Side-chain swaps in a nanobody designed against an archaeal HPr protein

Target, an archaeal HPr family phosphocarrier protein: MTREVRLKVVNKSGLHARPAAIFVQNAKSFSSRIVVRKNGKSADSKNILQLLSLGIDMGDEIEIVAEGPDEDKAIEHLTKLLLEVLPEQDK

Starting nanobody: EVQLVESGGGLVQTGDSLRLSCAASGSYILFGDMAWFRQAPGKQRELVARVNFPGRTNYADFAKVRFTISRDTAKQTVYLQMSSLRPEDTAVYYCAVIFAADPYWGQGTQVTVSS

Predicted starting complex, target first:
Amino acid sequence: MTREVRLKVVNKSGLHARPAAIFVQNAKSFSSRIVVRKNGKSADSKNILQLLSLGIDMGDEIEIVAEGPDEDKAIEHLTKLLLEVLPEQDK
Amino acid sequence: EVQLVESGGGLVQTGDSLRLSCAASGSYILFGDMAWFRQAPGKQRELVARVNFPGRTNYADFAKVRFTISRDTAKQTVYLQMSSLRPEDTAVYYCAVIFAADPYWGQGTQVTVSS
Repeated sequence: MTREVRLKVVNKSGLHARPAAIFVQNAKSFSSRIVVRKNGKSADSKNILQLLSLGIDMGDEIEIVAEGPDEDKAIEHLTKLLLEVLPEQDK
Repeated sequence: EVQLVESGGGLVQTGDSLRLSCAASGSYILFGDMAWFRQAPGKQRELVARVNFPGRTNYADFAKVRFTISRDTAKQTVYLQMSSLRPEDTAVYYCAVIFAADPYWGQGTQVTVSS
């Protein structure tokens, strides 16, 4: 089974530097395979270098795809991280 | 705002057990790892144990056998169960929540182990 969500990135720094590190930290908490996509390019959400290579900025639309036993929880958690937590942590 | 309040420290004897508690407040505590650190006089603050929100733990070598970290996510509380305490465990113990490399610290609780 897989779950996916499309989100607009709303924190000022996007998924660079500290926000990217927080995202990877949280993605690693799940056993599911989690992939982030932007404009047809993919990155392993648990690999900081791959994630950074996507160049995800504020305002970009991304897709998160999770596949595994905790895929629903992963999508729910990472959605809240992107929309609520990263804006608070990236002031 | 993140706030962390440690409790449970005190003066004990070699061989005793002690349980430290840390109550955390803040809307997004779940998204950080929680940890215990300690700092003995004249030494650098060092990691004792760390736990992520699903409950996966990581311990310093000195703590692997004698100490257990646990987390109650519903109560936003983290515990450190310390057994077979020794004088070298004497330190201020700090609770932390860590977002990436950035810890938010509590005030600390003193643990003193007498011989």

The site is a largely helical face of the target, combining polar R18, Q25, N26, S29 and H77 with nonpolar I22, F30, L81 and V85. Numbering is sequential along each chain, rather than by an antibody scheme. All structures and binding changes here come from computation, with no laboratory measurement. Each trial modifies the parent sequence, the best design up to that point.

Trial 1 swaps G to V at position 32 in CDR1 and A to E at 101 in CDR3. G32 grazes target Q25, while A101 has no lasting contact. The variant is predicted to bind far worse and has no reliable pose. A branched side chain may crowd Q25, although the new charge could also contribute.

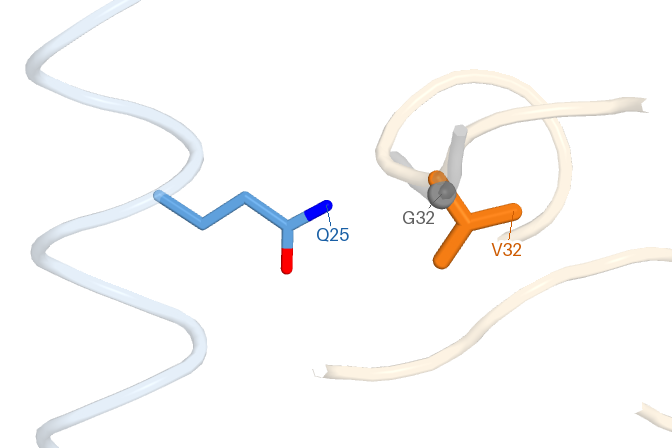
G to V at 32 beside target Q25, with the old side chain gray, the new one orange and target residues blue. Throughout, dashed lines are the polar contacts of just the one model drawn; a bond that most other predictions lack is treated as absent in the text.

Trial 2 swaps F to I at 31, D to E at 33 and A to T at 100. F31 lies against target N26, H77, K80, L81 and V85, and its backbone hydrogen-bonds to N26. D33 and the A100 backbone both bond to target Q25, with A100 also touching A21 and I22. Predicted binding falls sharply, leaving no dependable pose. Losing the broad ring or crowding Q25 could each be responsible.

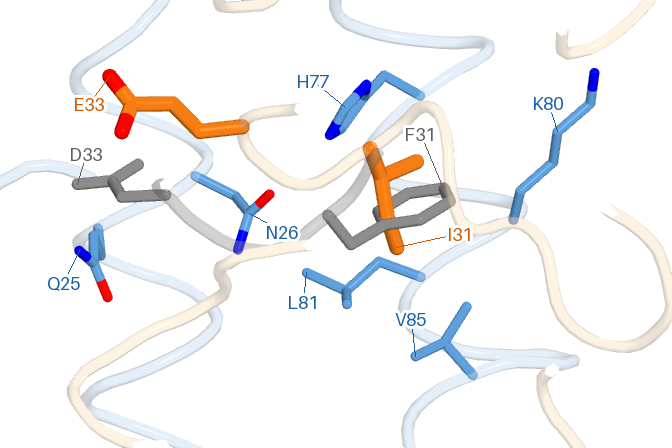
F to I at 31 and D to E at 33, with target Q25, N26, H77 and L81.

Trial 3 swaps F to Y at 31, A to G at 100 and, in CDR2, P to G at 54, where proline rests against target S29. This design is predicted to bind better and becomes the parent sequence. Y31 keeps the phenylalanine's contacts, and G100 keeps the Q25 bond while giving up A21 and I22. G54 only brushes S29, but binder N52 now meets that serine and the F53 backbone bonds to it. Glycine may let CDR2 settle closer, though no swap is isolated.

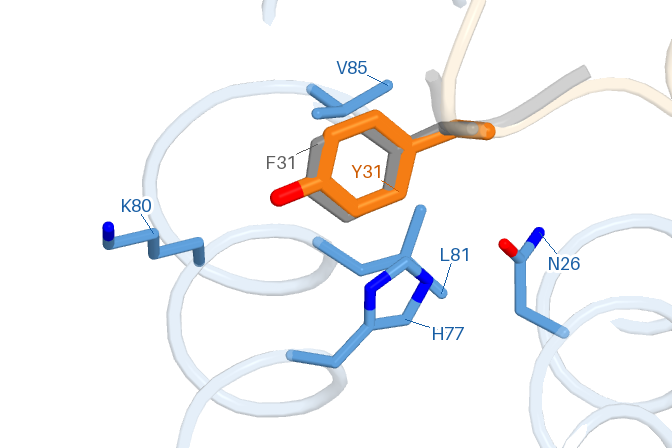
F to Y at 31 among target N26, H77, K80, L81 and V85.

Trial 4 swaps F to H at 53 and I to F at 98 in CDR3. The F53 ring covers target S29, F30 and H77, and the I98 backbone bonds to target Q25. The prediction is for much worse binding, without a trustworthy pose. The smaller, more polar histidine may suit the patch around F30 poorly.

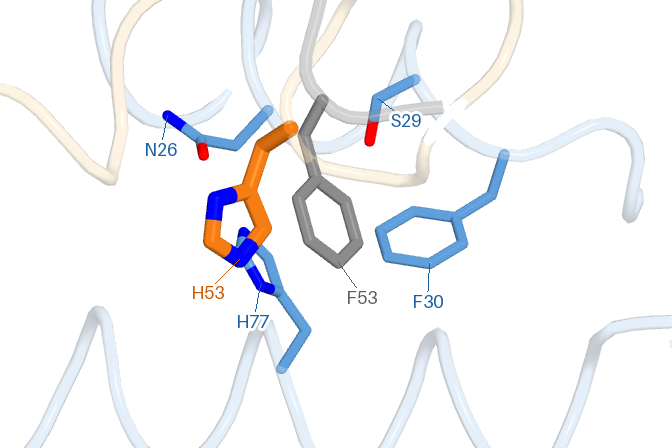
F to H at 53 near target S29, F30 and H77.

Trial 5 swaps Y to E at 28, R to L at 50, F to A at 99 and G to D at 100. Y28 contacts target V85 and E88, F99 contacts I22, R50 skims Q25, and G100 bonds to it. The variant is predicted to bind much worse and cannot be placed with confidence. Plausible causes include an acid near E88, lost cover over I22 and crowding at Q25.

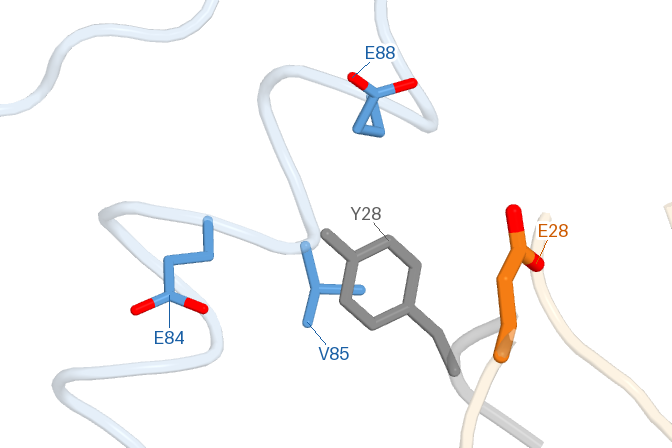
Y to E at 28, overlaid on the parent pose, with target E84, V85 and E88.

Trial 6 swaps L to S at 30 and N to T at 52. L30 lightly touches target H77, while N52 sits against target S29 and bonds to the K28 backbone. The pair is predicted to bind worse. S30 grazes N26 and H77, T52 makes only faint contact with S29, and binder F53 loses its hold on target S29 and F30. The asparagine may help position the neighbouring ring.

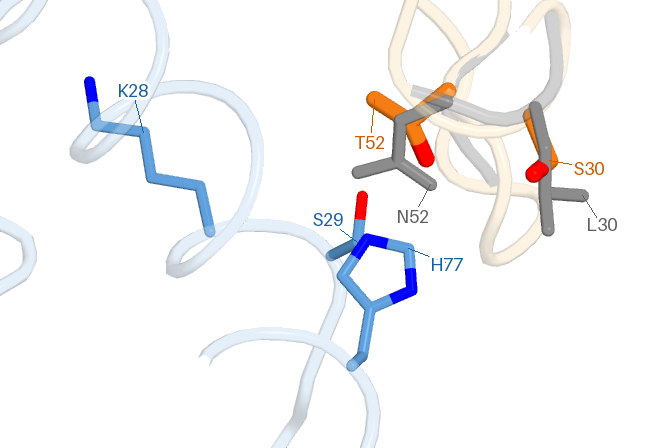
N to T at 52 and L to S at 30, with target K28, S29 and H77.

Trial 7 swaps Y to K at 28 and F to P at 53, replacing the rings that meet target V85 and E88 and target S29, F30 and H77, respectively. Binding is predicted to worsen. The lysine bonds to target Q89, and binder F99 gains V85 and Q89, but P53 merely touches S29. Losing the backbone bond and the cover over F30 and H77 probably outweighs those gains.

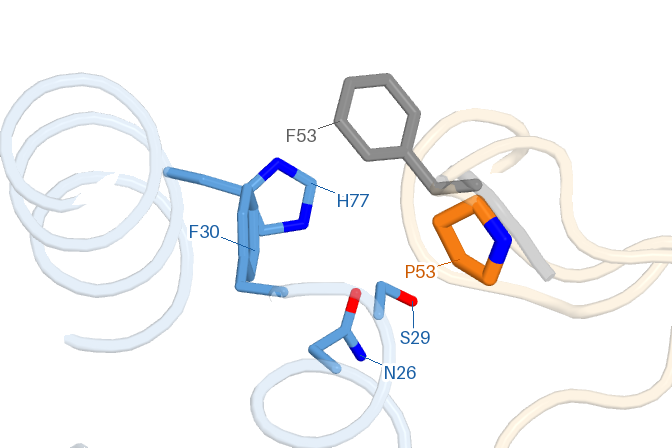
F to P at 53 beside target S29, F30 and H77.

Trial 8 swaps Y to F at 28, D to S at 33, G to R at 54 and G to Y at 100. Y28 meets target V85 and E88, G54 brushes S29, and D33 and G100 bond to Q25. A large predicted loss of binding follows, and the pose is uncertain. Serine may be too short to reach Q25, and neither glycine site may have room for a large replacement.

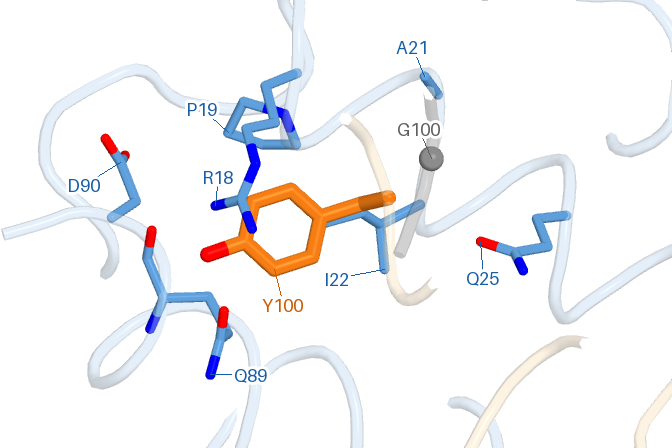
G to Y at 100, overlaid on the parent pose, with target A21, I22 and Q25.

Trial 9 swaps Y to F at 31, G to N at 32, G to F at 54 and I to F at 98. Y31 spans the target's N26 and L81 patch, G54 lies by S29, G32 grazes Q25 and I98 bonds to it. This variant is predicted to bind far worse, with no credible placement. Since F31 fits in the starting design, bulk at the glycines is a likelier cause.

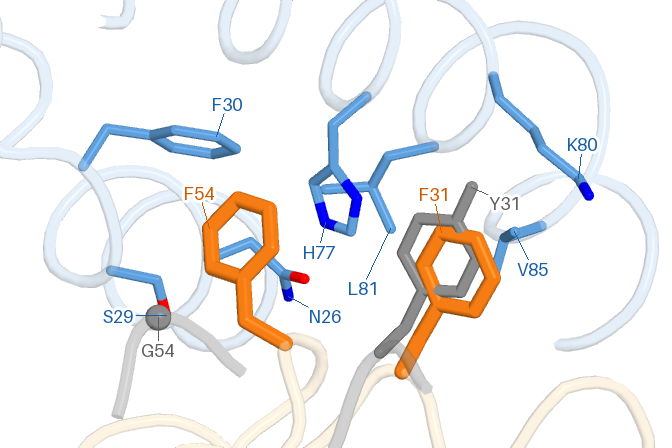
Y to F at 31 and G to F at 54, with target N26, S29, H77 and L81.

Trial 10 swaps F to Y at 53, the ring over target S29, F30 and H77, and R to Q at 56, which skims target K28. The result is predicted to bind better, and both swaps enter the parent sequence. Y53 preserves the ring's contacts and backbone bond, Q56 lightly touches K28 and S29, and binder D102 regains close contact with target R18. Removing a positive charge near K28 may help, but the contacts do not separate the two swaps.

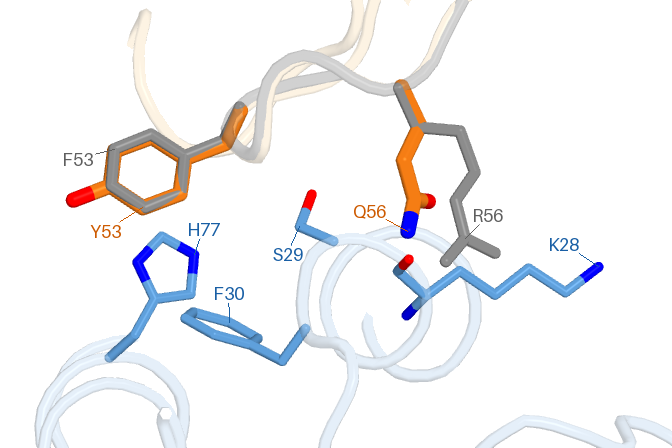
F to Y at 53 and R to Q at 56, with target K28, S29, F30 and H77.

Trial 11 swaps Y to I at 28, G to R at 32 and D to W at 33. Y28 now lies along target E84, V85 and E88, while G32 borders Q25 and D33 bonds to it. Predicted binding is far worse, and no pose is dependable. Two large side chains probably overfill the space around Q25.

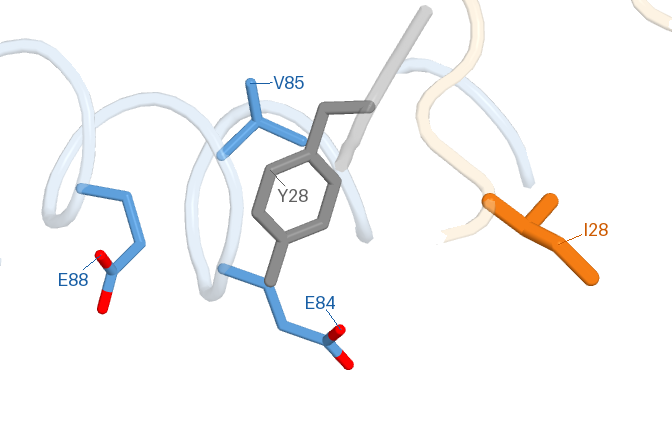
Y to I at 28, overlaid on the parent pose, with target E84, V85 and E88.

Trial 12 swaps G to N at 32, G to N at 54 and F to Y at 99. G32 grazes target Q25, the G54 backbone now bonds to S29, and F99 rests on I22. The design is predicted to bind much worse, with its placement unresolved. Asparagine may distort either loop, or the added hydroxyl may sit badly near nonpolar I22.

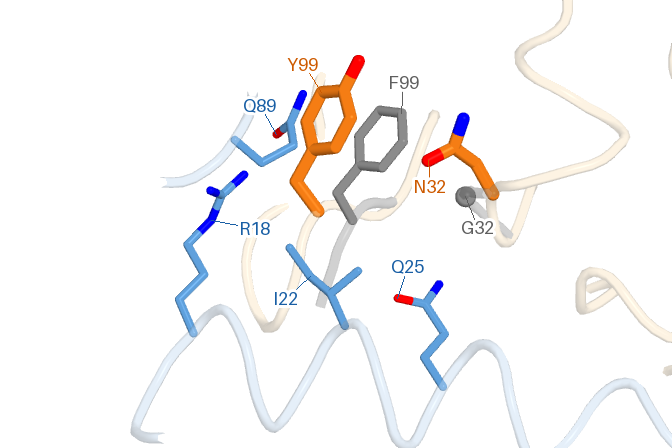
F to Y at 99 and G to N at 32, overlaid on the parent pose, with target I22 and Q25.

Trial 13 swaps Y to F at 28, L to F at 30, D to N at 33 and F to L at 99. The old residues respectively meet the target's E84, V85 and E88, brush N26 and H77, bond to Q25 and cover I22. Binding is predicted to drop steeply, without a reliable pose. Although these swaps are chemically mild, Q25 may prefer a charged acceptor and I22 a full ring.

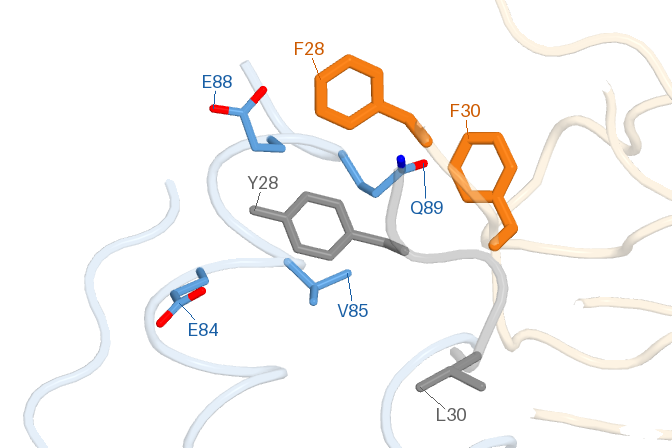
Y to F at 28 and L to F at 30, overlaid on the parent pose, with target E84, V85 and E88.

Trial 14 swaps Y to F at 31, Y to F at 53 and G to P at 54, restoring three starting residues. Y31 bonds to target N26, and Y53 and G54 bond to S29, all through their backbones. The combination is predicted to bind worse. Both rings still cover their patches, but the two backbone bonds to S29 disappear, while binder N52 gains a bond to it. Proline, being rigid and lacking an amide hydrogen, is a plausible cause.

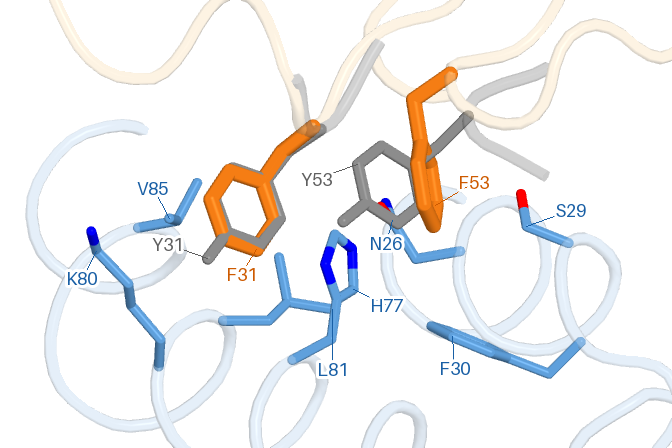
Y to F at 31 and 53, with target N26, S29, F30 and H77.

Trial 15 swaps Y to A at 28, G to P at 32, Y to N at 53 and Y to P at 104. Y28 lies along target E84, V85 and E88, and Y53 covers S29, F30 and H77. G32 skims Q25, and Y104 skims R18 and Q89. The variant is predicted to bind far worse and has no convincing pose. Removing the ring at 53 probably hurts, and the prolines may bend the backbone.

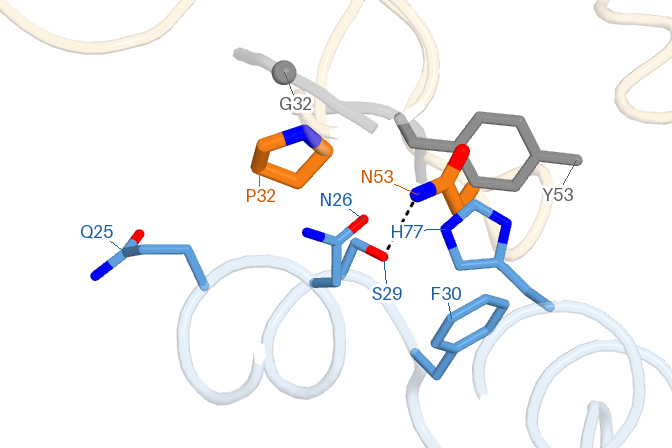
Y to N at 53 and G to P at 32, with target Q25, S29, F30 and H77.

Trial 16 swaps Y to L at 28, G to A at 32, I to F at 98 and P to E at 103. Y28 meets target E84, V85 and E88, G32 grazes Q25, I98 bonds to it, and P103 has no persistent contact. Predicted binding is better, so all four pass into the parent sequence. L28 only brushes Q89, A32 still grazes Q25, F98 keeps the backbone bond, and E103 stays clear of the target. Binder F99 extends onto V85 and Q89, possibly using space the tyrosine vacates. F98 evidently fits here, so the losses in trials 4 and 9 may owe more to its companions.

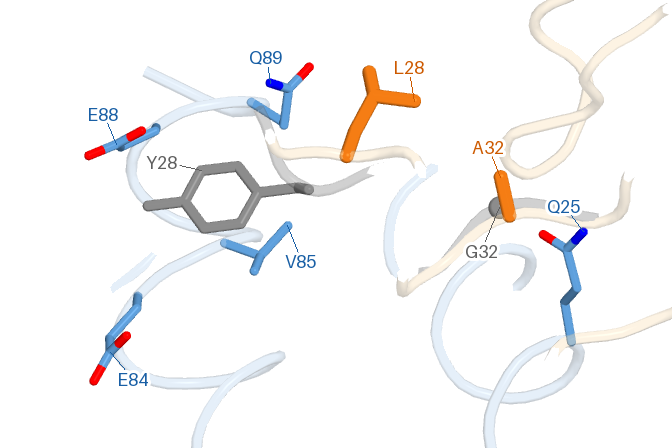
Y to L at 28 and G to A at 32, with target Q25, V85, E88 and Q89.

Trial 17 swaps Y to F at 31, G to R at 54 and F to I at 98, residues whose backbones bond to target N26, S29 and Q25, respectively. The design is predicted to bind much worse, and its pose is unreliable. F31 and I98 both occur in well-placed designs, which points tentatively to arginine crowding S29.

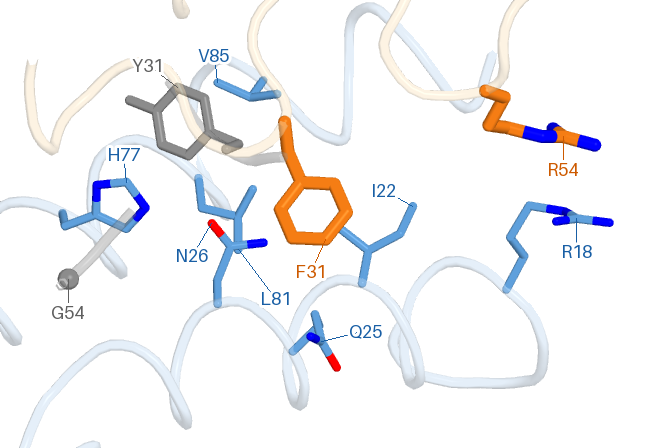
Y to F at 31 and G to R at 54, with target N26, H77, L81 and V85.

Trial 18 swaps L to F at 28, Y to F at 31 and N to S at 52. L28 brushes target Q89, Y31 covers N26, H77, L81 and V85, and N52 meets S29. Binding is predicted to be far worse, with no secure placement. Weaker support for CDR2 would agree with trial 6, but the contacts do not establish a cause.

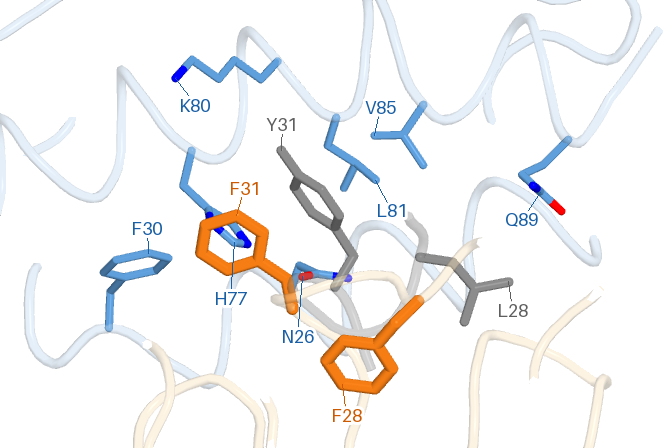
Y to F at 31 and L to F at 28, overlaid on the parent pose, with target N26, H77, V85 and Q89.

The best design overall is that of trial 16, which carries the swaps from trials 3, 10 and 16. It is predicted to bind far better than the start, with a confidently modelled interface.

Final nanobody: EVQLVESGGGLVQTGDSLRLSCAASGSLILYADMAWFRQAPGKQRELVARVNYGGQTNYADFAKVRFTISRDTAKQTVYLQMSSLRPEDTAVYYCAVFFGADEYWGQGTQVTVSS

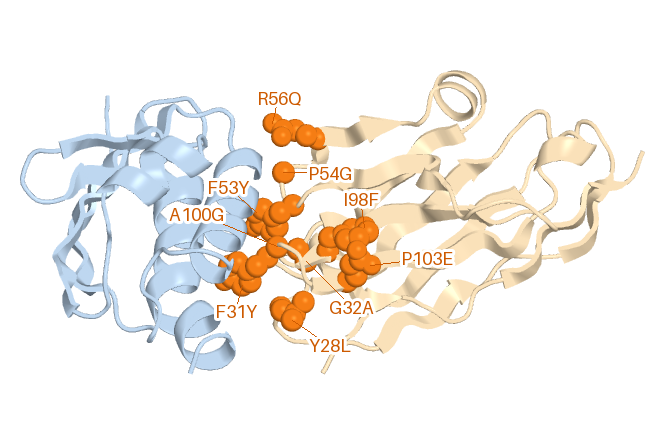
The final complex, with the target pale blue, the binder pale orange and side chains that differ from the start as orange spheres.

The predictions favor three aromatic binder residues: tyrosine at 31 over target N26, H77, L81 and V85, tyrosine at 53 over S29, F30 and H77, and phenylalanine at 99 over I22, V85 and Q89. Hydrogen bonds hold the loops in place, with D33 and the backbones of 98 and 100 engaging target Q25, and the backbones of 53 and 54 engaging S29. Binder N52 also lies against S29, and D102 forms a salt bridge with target R18. Small residues are favored close to the surface, namely glycine or alanine at 32 and 100 and glycine at 54. The predictions argue against adding bulk at those positions, removing any of the three rings, or replacing D33 or N52, although every such change is tested only alongside others.